# Mutating an antibody Fv against a helix-turn-helix protein

The target is a helix-turn-helix domain-containing protein from Actinomycetes.

Target sequence: MSPLRYQKHLRLLSARRQLLAGDATAAQVAHTVGYTSATQFSREYRAFYGLPPVQDITRVRASTTFRDGCRSDEGAVDQAVSMSRSR

Starting Fv, numbered sequentially along each chain: VH: EVQLVESGGGLIQPGGSLRLSCSASEFTLSEYVITWVRQAPGKGLEWVSIIYIAGTTSYADSVKGRFSISRDDSRNTLYLQMNSLRAEDTAVYYCARYSVDDDDDDDDYDIDIWGQGTMVTVSS VL: QSALTQPPSASGSPGQSVTISCTGTRSDVRNMEDASWYQQHPGKAPKLIISEDGKRPSGVPARFSGSKSGNRASLTVSGLQTEDEADYYCSSPVKNKYEYVFGTGTKVTVL

The predicted pose of the binder on its target:
């Protein structure tokens, strides 16, 4: 994995954790983790997790089984996080 | 060259199983979104399955519970395990990569690399 | 039943323009802002011709252009040439799911 892509992965792990915490908008989180473009953040986020930031968080909250972001901003995430395993 | 090569297709009876492979050259599969797309003879393209960079997988309703997508990073290879095959699964199966450039201004959800496909025929 | 509907065929003479529509018919694919377009010649794998941001990949002729409005995306081939005879598919992600869909496909014939 290239150093640039590794940095992007770490940013996206941190971003998801911050979004799940519920205190910040997607645009605020994008800026905090080092993106200058919210559009670029959304596209890269989707490639990593499968949904854009707002849709991903909405889906997680609709499941009602996960709110803590028990997967951190490090390492590949096990498939959709469930009550049976956090990473 | 940057390419994907599918293999493992063939003739199988209904109810049988096959495992398709997709080998990547000159790029690392786990850094990209990878998908399986199929095309029945004389028909259009049908999305089958996808694996995202973080490992989330998804399947078309027509194959849920029967097909499983997986990735072996040590071999740089994607797999499609197909169980309980039916006649309607007869198709050419393409492995395809979504574009996620190292260049930040070109991160689109578009398939930029297609394999040449492997034929699966389900017939008694 | 298909979430993305295209006309089954379209035709034109060399030099004319052909426009192909892709219409989202389900609520989860009615916003076509992320639609992309693929060209497939007989016996070949598909090839991206219009990305979801509306750009043409390197090597795609300028006579191909995409547009979108509401639940409809369109591909226009201006200055039609014989090598443009192919099948064309739109594709879109599905809102709020991890899924993708392809359009029903359009066979373009050059007369």
């Amino acid at each position: 994995m290239s150093p640039l892509r590794y940095q992007k992965h770490l940013r996206l792990l941190s971003a998801r954790r911050q979004l799940l915490a519920g205190d910040a908008t997607a645009a605020q989180v994008a800026h905090t983790v080092g993106y200058t473009s919210a559009t670029q953040f959304s596209r890269e986020y989707r490639a990593f997790y499968g949904l854009p930031p707002v849709q991903d968080i909405t889906r997680v909250r609709a499941s009602t089984t996960f709110r803590d972001g028990c997967r951190s901003d490090e390492g590949a995430v096990d498939q959709a996080v469930s009550m049976s395993r956090s990473r | 060259e940057v390419q994907l090569v599918e293999s493992g297709g063939g003739l199988i009876q209904p109810g049988g199983s096959l495992r398709l492979s997709c080998s990547a050259s000159e790029f690392t599969l786990s850094e990209y979104v990878i998908t399986w797309v199929r095309q029945a003879p004389g028909k259009g393209l049908e999305w089958v399955s996808i694996i995202y960079i973080a490992g989330t997988t998804s399947y078309a309703d027509s194959v849920k519970g029967r097909f499983s997508i997986s990735r072996d990073d040590s071999r740089n290879t994607l797999y499609l395990q197909m169980n309980s095959l039916r006649a309607e699964d007869t198709a050419v199966y393409y492995c395809a990569r979504y574009s996620v450039d190292d260049d930040d201004d070109d991160d689109d959800y578009d398939i930029d690399i297609w394999g040449q496909g492997t034929m699966v025929t389900v017939s008694s | 039943q298909s979430a993305l509907t295209q006309p089954p065929s379209a035709s034109g003479s060399p030099g004319q323009s052909v426009t192909i529509s892709c219409t989202g018919t389900r609520s989860d694919v009615r916003n076509m802002e992320d639609a992309s377009w693929y060209q497939q010649h007989p016996g070949k794998a598909p090839k991206l011709i219009i990305s979801e941001d509306g750009k043409r990949p390197s090597g795609v002729p300028a006579r191909f252009s995409g547009s979108k409005s509401g639940n409809r995306a369109s591909l226009t081939v201006s200055g039609l040439q014989t090598e443009d005879e192919a099948d064309y598919y739109c594709s879109s992600p599905v809102k709020n799911k991890y899924e993708y869909v392809f359009g029903t496909g359009t066979k373009v014939t050059v007369l």

All structures and outcomes here come from computational prediction, not from an assay.

## 1. VH D107S and D108S

VH D107 forms a salt bridge with target K8 but lies against the like-charged E44, while VH D108 pairs with target R43. Changing both to serine yields a binder predicted to grip the target more firmly than the starting Fv.

VH S107 rests against target Q40 and VH S108 grazes R43, while VH V100 gains contact with target R5, and VH Y109 with R43 and E44. Less repulsion and closer packing may outweigh the lost salt bridges. This candidate becomes the parent sequence.

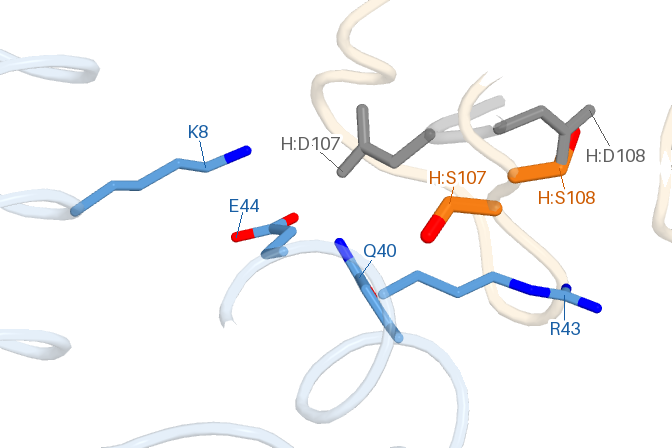
VH D107S and D108S, with old side chains gray, new ones orange, and target K8, Q40, R43 and E44 blue. These views use one predicted model apiece and draw its polar contacts as dashes; a bond that most other predictions lack is treated as absent in the text.

## 2. VH Y52L, V100I and D105T

VH Y52 lies against target A47 and G50, VH V100 meets target R5, and VH D105 brushes target Q40. With Y52L, V100I and D105T, predicted binding deteriorates sharply versus the parent sequence.

No reliable complex emerges. Leucine may be a poor substitute for a flat ring over small residues, but the three mutations cannot be separated. None is kept.

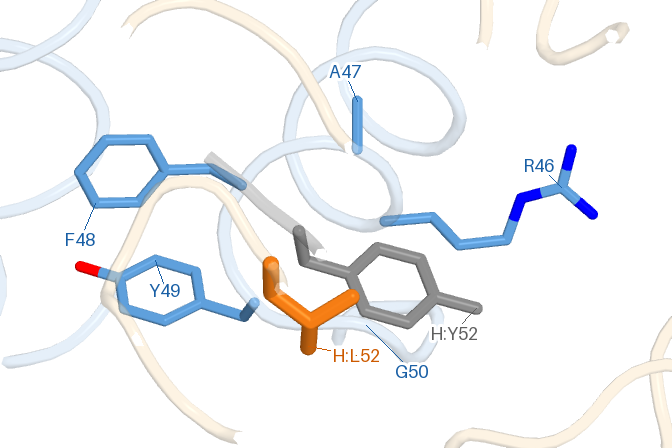
VH Y52L beside target R46, A47, F48, Y49 and G50.

## 3. VH A54V, D104Y and Y109W

VH A54 touches target F48 and bonds to it backbone to backbone, VH D104 grazes target Q40, and VH Y109 covers target R43, E44 and A47. Carrying A54V, D104Y and Y109W, the binder forms a modelled interaction far weaker than that of the parent sequence.

VH V54 adds contact with target Y49, and VH Y104 makes a backbone hydrogen bond with Q40. However, the binder shifts: VH W109 sits on target R46 and A47, and VH V100 leaves R5. The added bulk may be hard to accommodate, and the parent sequence stands.

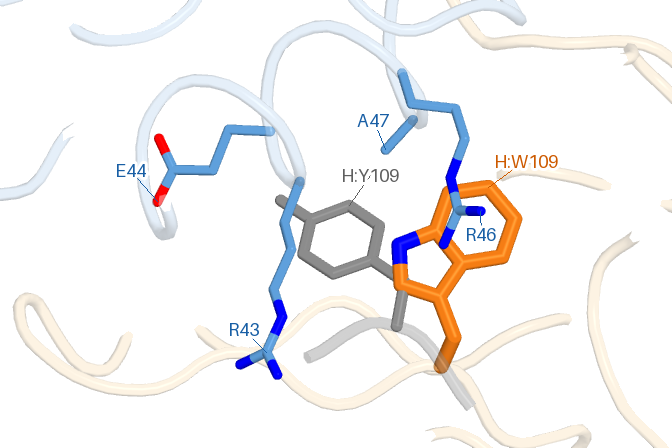
VH Y109W beside target R43, E44, R46 and A47.

## 4. VH A54I with VL D34S and N96E

VH A54 meets target F48, VL D34 forms salt bridges with target R43 and R46, and VL N96 makes backbone hydrogen bonds with target Q55 and R59. Set against the parent sequence, this variant is about equal in computed binding.

VH I54 keeps its backbone bond and reaches target Y49, while VL E96 holds only Q55. The VL D34 salt bridges vanish, as does that between VL E52 and target R46, but VL V94 and K97 gain backbone hydrogen bonds with R46. Gains and losses plausibly cancel, and the mutations are not retained.

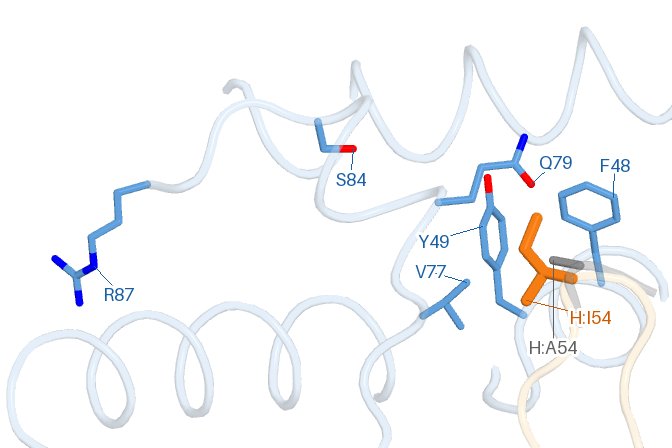
VH A54I with target F48, Y49, V77, Q79, S84 and R87.

## 5. VH S107E with VL Y100D

VH S107 rests on target Q40, and VL Y100 skims target R46. For the S107E and Y100D variant, we would expect weaker binding than the parent sequence's.

VH E107 hydrogen-bonds with target Q40 and R43 but returns a negative charge to the vicinity of E44. VL D100 makes no lasting contact, and VL D34 loses its salt bridge with target R43. Repulsion by E44 would agree with candidate 1, though either mutation could be responsible. Both are dropped.

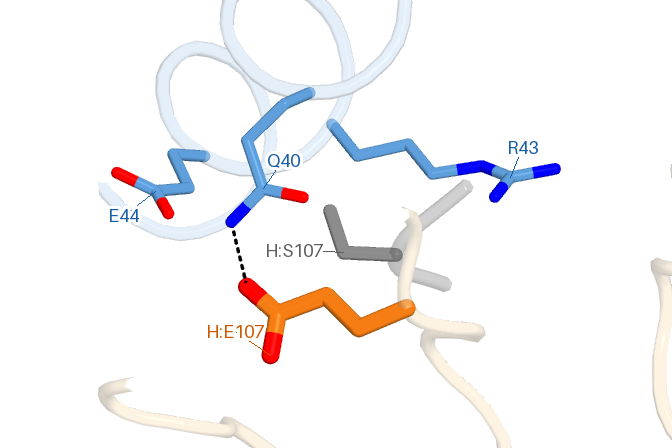
VH S107E beside target Q40, R43 and E44.

## 6. VH Y52H with VL Y98V

VH Y52 covers target A47 and G50, and VL Y98 lies against target G50, L51 and R59. Y52H with Y98V yields a binder predicted to grip less firmly than the parent sequence.

VH H52 keeps the same partners, but VL V98 no longer reaches target R59. VL E52 also loses target R43 and R46, and VH V100 loses R5. The smaller side chains may loosen the wider interface. Neither is carried forward.

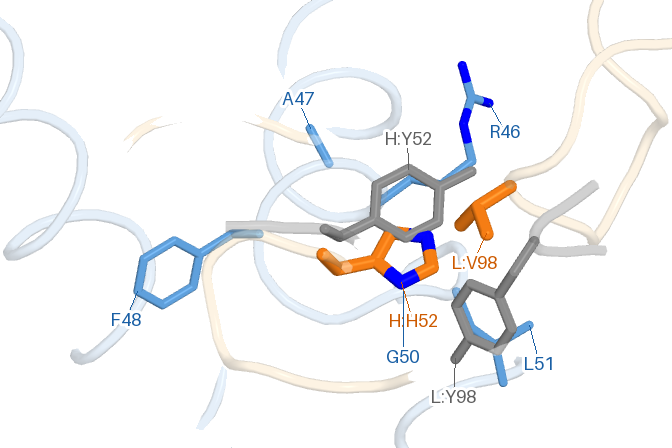
VL Y98V and VH Y52H near target R46, A47, F48, G50 and L51, with the old binder laid onto the new pose.

## 7. VH Y52M and T57Y

VH Y52 sits on target A47 and G50, whereas VH T57 has no consistent partner. With Y52M and T57Y, computed binding falls far below that of the parent sequence.

The binder cannot be placed with confidence. As with leucine, a nonpolar chain may fail to replace the ring, although the new tyrosine could also interfere. The parent sequence is unchanged.

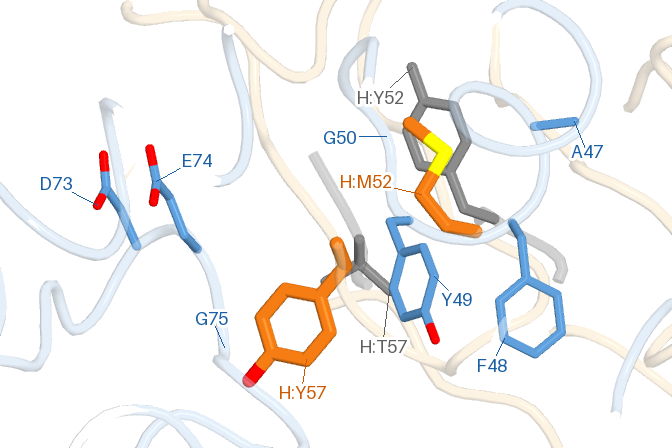
VH Y52M and T57Y with target A47 to G50 and D73 to G75.

## 8. VH Y109A with VL N96G and Y98R

VH Y109 contacts target R43, E44 and A47, VL N96 bonds with target Q55 and R59, and VL Y98 touches target G50, L51 and R59. Carrying Y109A, N96G and Y98R, the binder forms a predicted interaction that roughly matches that of the parent sequence.

VH A109 loses steady contact, and VL G96 keeps only the bond with target Q55. VL R98 still covers target G50 and L51, bonds to the Y49 backbone and pairs with D56, though it approaches the like-charged R59. These polar contacts may offset the lost packing. The candidate is not adopted.

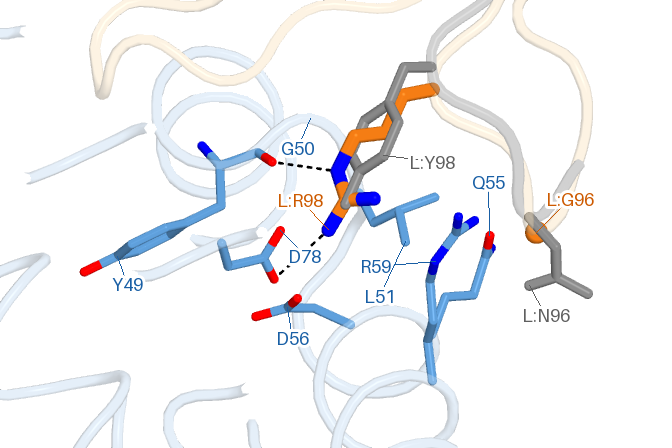
VL Y98R and N96G with target Y49, G50, L51, Q55, D56 and R59.

## 9. VH Y52K and S108E with VL N96Q

VH Y52 rests on target A47 and G50, VH S108 grazes target R43, and VL N96 engages target Q55 and R59. Compared with the parent sequence, this variant is far inferior in modelled binding.

Its placement is too uncertain to reveal contacts. Loss of the VH Y52 ring is again a suspect, here with a charge put in its place. All three mutations are discarded.

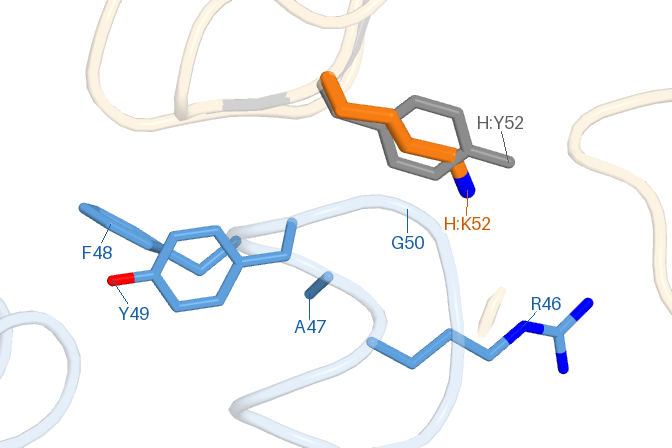
VH Y52K beside target R46 to G50.

## 10. VH T57I with VL V94A

Neither VH T57 nor VL V94 touches the target consistently. For the T57I and V94A variant, we would expect stronger binding than the parent sequence's.

VH I57 only brushes target D73 and E74, and VL A94 still has no steady partner, so direct contacts explain little. VH T56 gains a hydrogen bond to the backbone of target Y49, suggesting a subtle adjustment of its loop. Both mutations join the parent sequence.

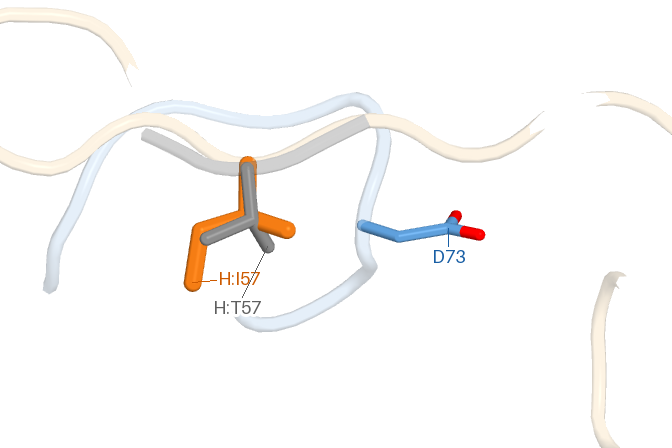
VH T57I near target D73.

## 11. VH G55N, Y59P and D102A

VH G55 and Y59 make no lasting contact, while VH D102 forms a salt bridge with target R5 and a backbone hydrogen bond with K8. G55N, Y59P and D102A yield a binder predicted to grip far less firmly than the parent sequence.

VH N55 meets target Q79, but VH P59 merely skims target G75, and VH A102 target L4 and K8. Backbone bonds from VH D104 to target Q40 and from VL N96 to target Q55 disappear. The lost salt bridge may matter, as may backbone strain from removing glycine and adding proline. The candidate is set aside.

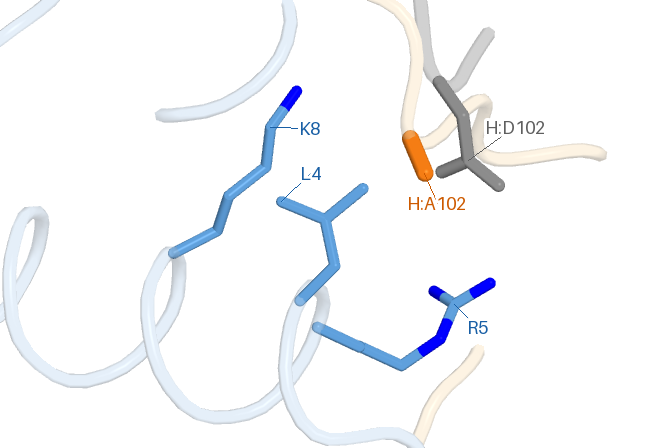
VH D102A beside target L4, R5 and K8.

## 12. VH E31D, D102Y and Y109L

VH E31 touches target M1 and pairs with R5, VH D102 engages target R5 and K8, and VH Y109 lies on target R43 and A47. With E31D, D102Y and Y109L, predicted binding improves over the parent sequence.

The salt bridges to target R5 are lost, but VH Y102 hydrogen-bonds to it and spreads across L4, R5, K8 and E44. VH D31 keeps its packing and makes a backbone bond with target R5, which VH Y32 now also leans on. VH L109 covers target R46 and A47. A ring lying along the hydrocarbon stems of charged residues may explain the gain, though no mutation is tested alone. All three enter the parent sequence.

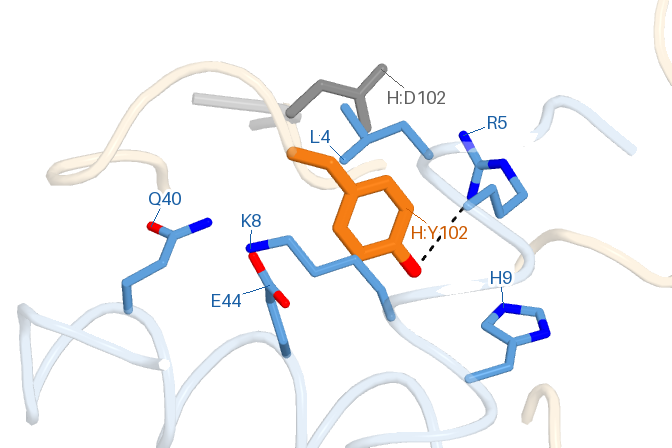
VH D102Y with target L4, R5, K8, H9, Q40 and E44.

## 13. VH D31E and D106E

VH D31 contacts target M1 and R5, and VH D106 lightly touches target Q40 and R43. Carrying D31E and D106E, the binder forms a computed interaction about as strong as that of the parent sequence.

The longer acids form salt bridges, VH E31 with target R5 and VH E106 with target R43. Meanwhile, VH D104 and S107 lose backbone bonds with target Q40 and R43, respectively, and VH L109 leaves R46. The exchange appears even, and the parent sequence stays.

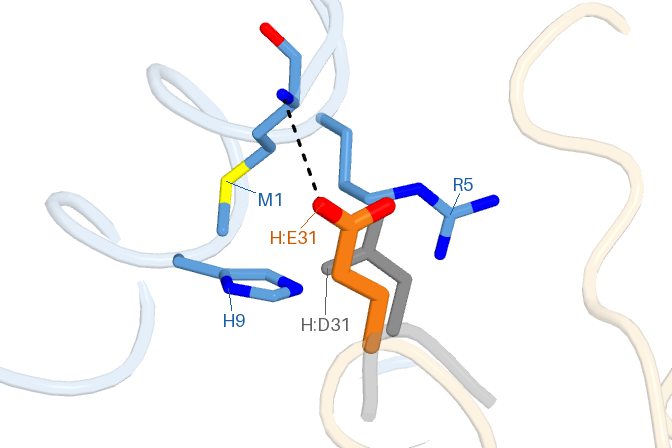
VH D31E beside target M1, R5 and H9.

## 14. VH Y52R and Y102F with VL Y100F

VH Y52 now covers target A47, Y49 and G50, VH Y102 packs around target R5 and bonds to it, and VL Y100 grazes target R46. Set against the parent sequence, this variant shows much poorer predicted binding.

No dependable arrangement is found. Phenylalanine lacks tyrosine's hydrogen-bonding hydroxyl, but the resemblance to candidates 2, 7 and 9 points more toward VH Y52R. The mutations are not kept.

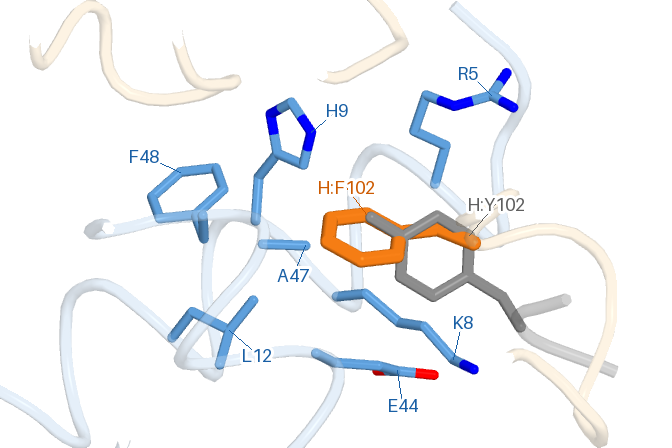
VH Y102F with target R5, K8, H9, L12, E44, A47 and F48.

## 15. VH D31E and L109E

VH D31 meets target M1 and R5, and VH L109 rests on target R46 and A47. For the D31E and L109E variant, we would expect far weaker binding than the parent sequence's.

VH E31 regains its salt bridge with target R5, whereas VH E109 scarcely reaches target R43, R46 and A47. Since D31E is tolerated in candidate 13, L109E is the likelier cause, perhaps because a carboxylate suits the nonpolar surface of A47 poorly. The parent sequence is retained.

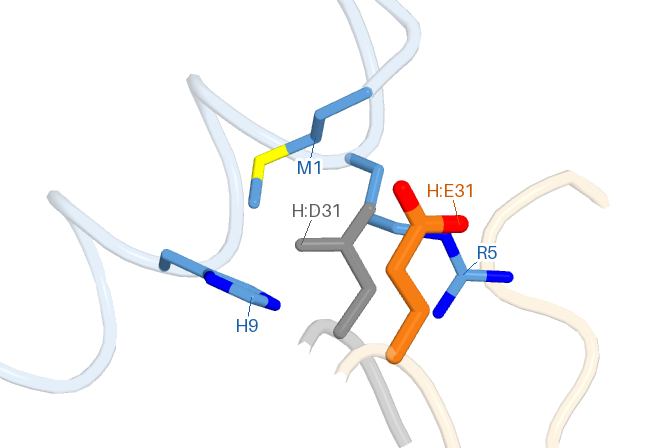
VH D31E with target M1, R5 and H9.

## What the target wants from a binder

Candidate 12 is the best overall, with a confidently modelled interface and far better predicted binding than the starting Fv. It carries VH E31D, T57I, D102Y, D107S, D108S and Y109L, with VL V94A.

Final sequence: VH: EVQLVESGGGLIQPGGSLRLSCSASEFTLSDYVITWVRQAPGKGLEWVSIIYIAGTISYADSVKGRFSISRDDSRNTLYLQMNSLRAEDTAVYYCARYSVDYDDDDSSLDIDIWGQGTMVTVSS VL: QSALTQPPSASGSPGQSVTISCTGTRSDVRNMEDASWYQQHPGKAPKLIISEDGKRPSGVPARFSGSKSGNRASLTVSGLQTEDEADYYCSSPAKNKYEYVFGTGTKVTVL

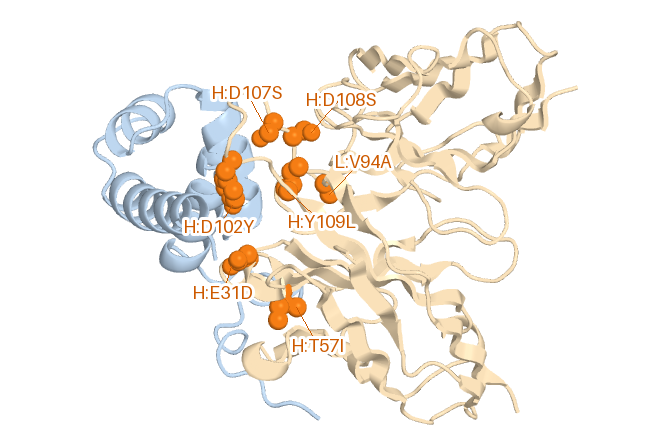
The final complex, with the target pale blue, the binder pale orange, and side chains that differ from the start as orange spheres.

The predictions favor tyrosine at VH 52, lying over target A47, Y49 and G50, beside the backbone bonds from VH I53 and A54 to target A47 and F48. Every candidate without a ring there lacks a reliable complex, although each carries other mutations too. They also favor VH Y102 among target L4, R5, K8 and E44, supported by VH Y32 and an acid of either length at VH 31. Serines suit VH 107 and 108, and leucine suits VH 109. At VL 98, tyrosine or perhaps arginine serves to cover target G50 and L51.

Negative charge appears useful only in particular places. VL D34 and E52 pair with target R43 and R46, yet acids at VH 107, near target E44, and at VH 109, over target A47, accompany weaker predicted binding. The predictions argue for avoiding those acids, keeping the VH Y52 ring, and treating tryptophan at VH 109 or proline at VH 59 with caution.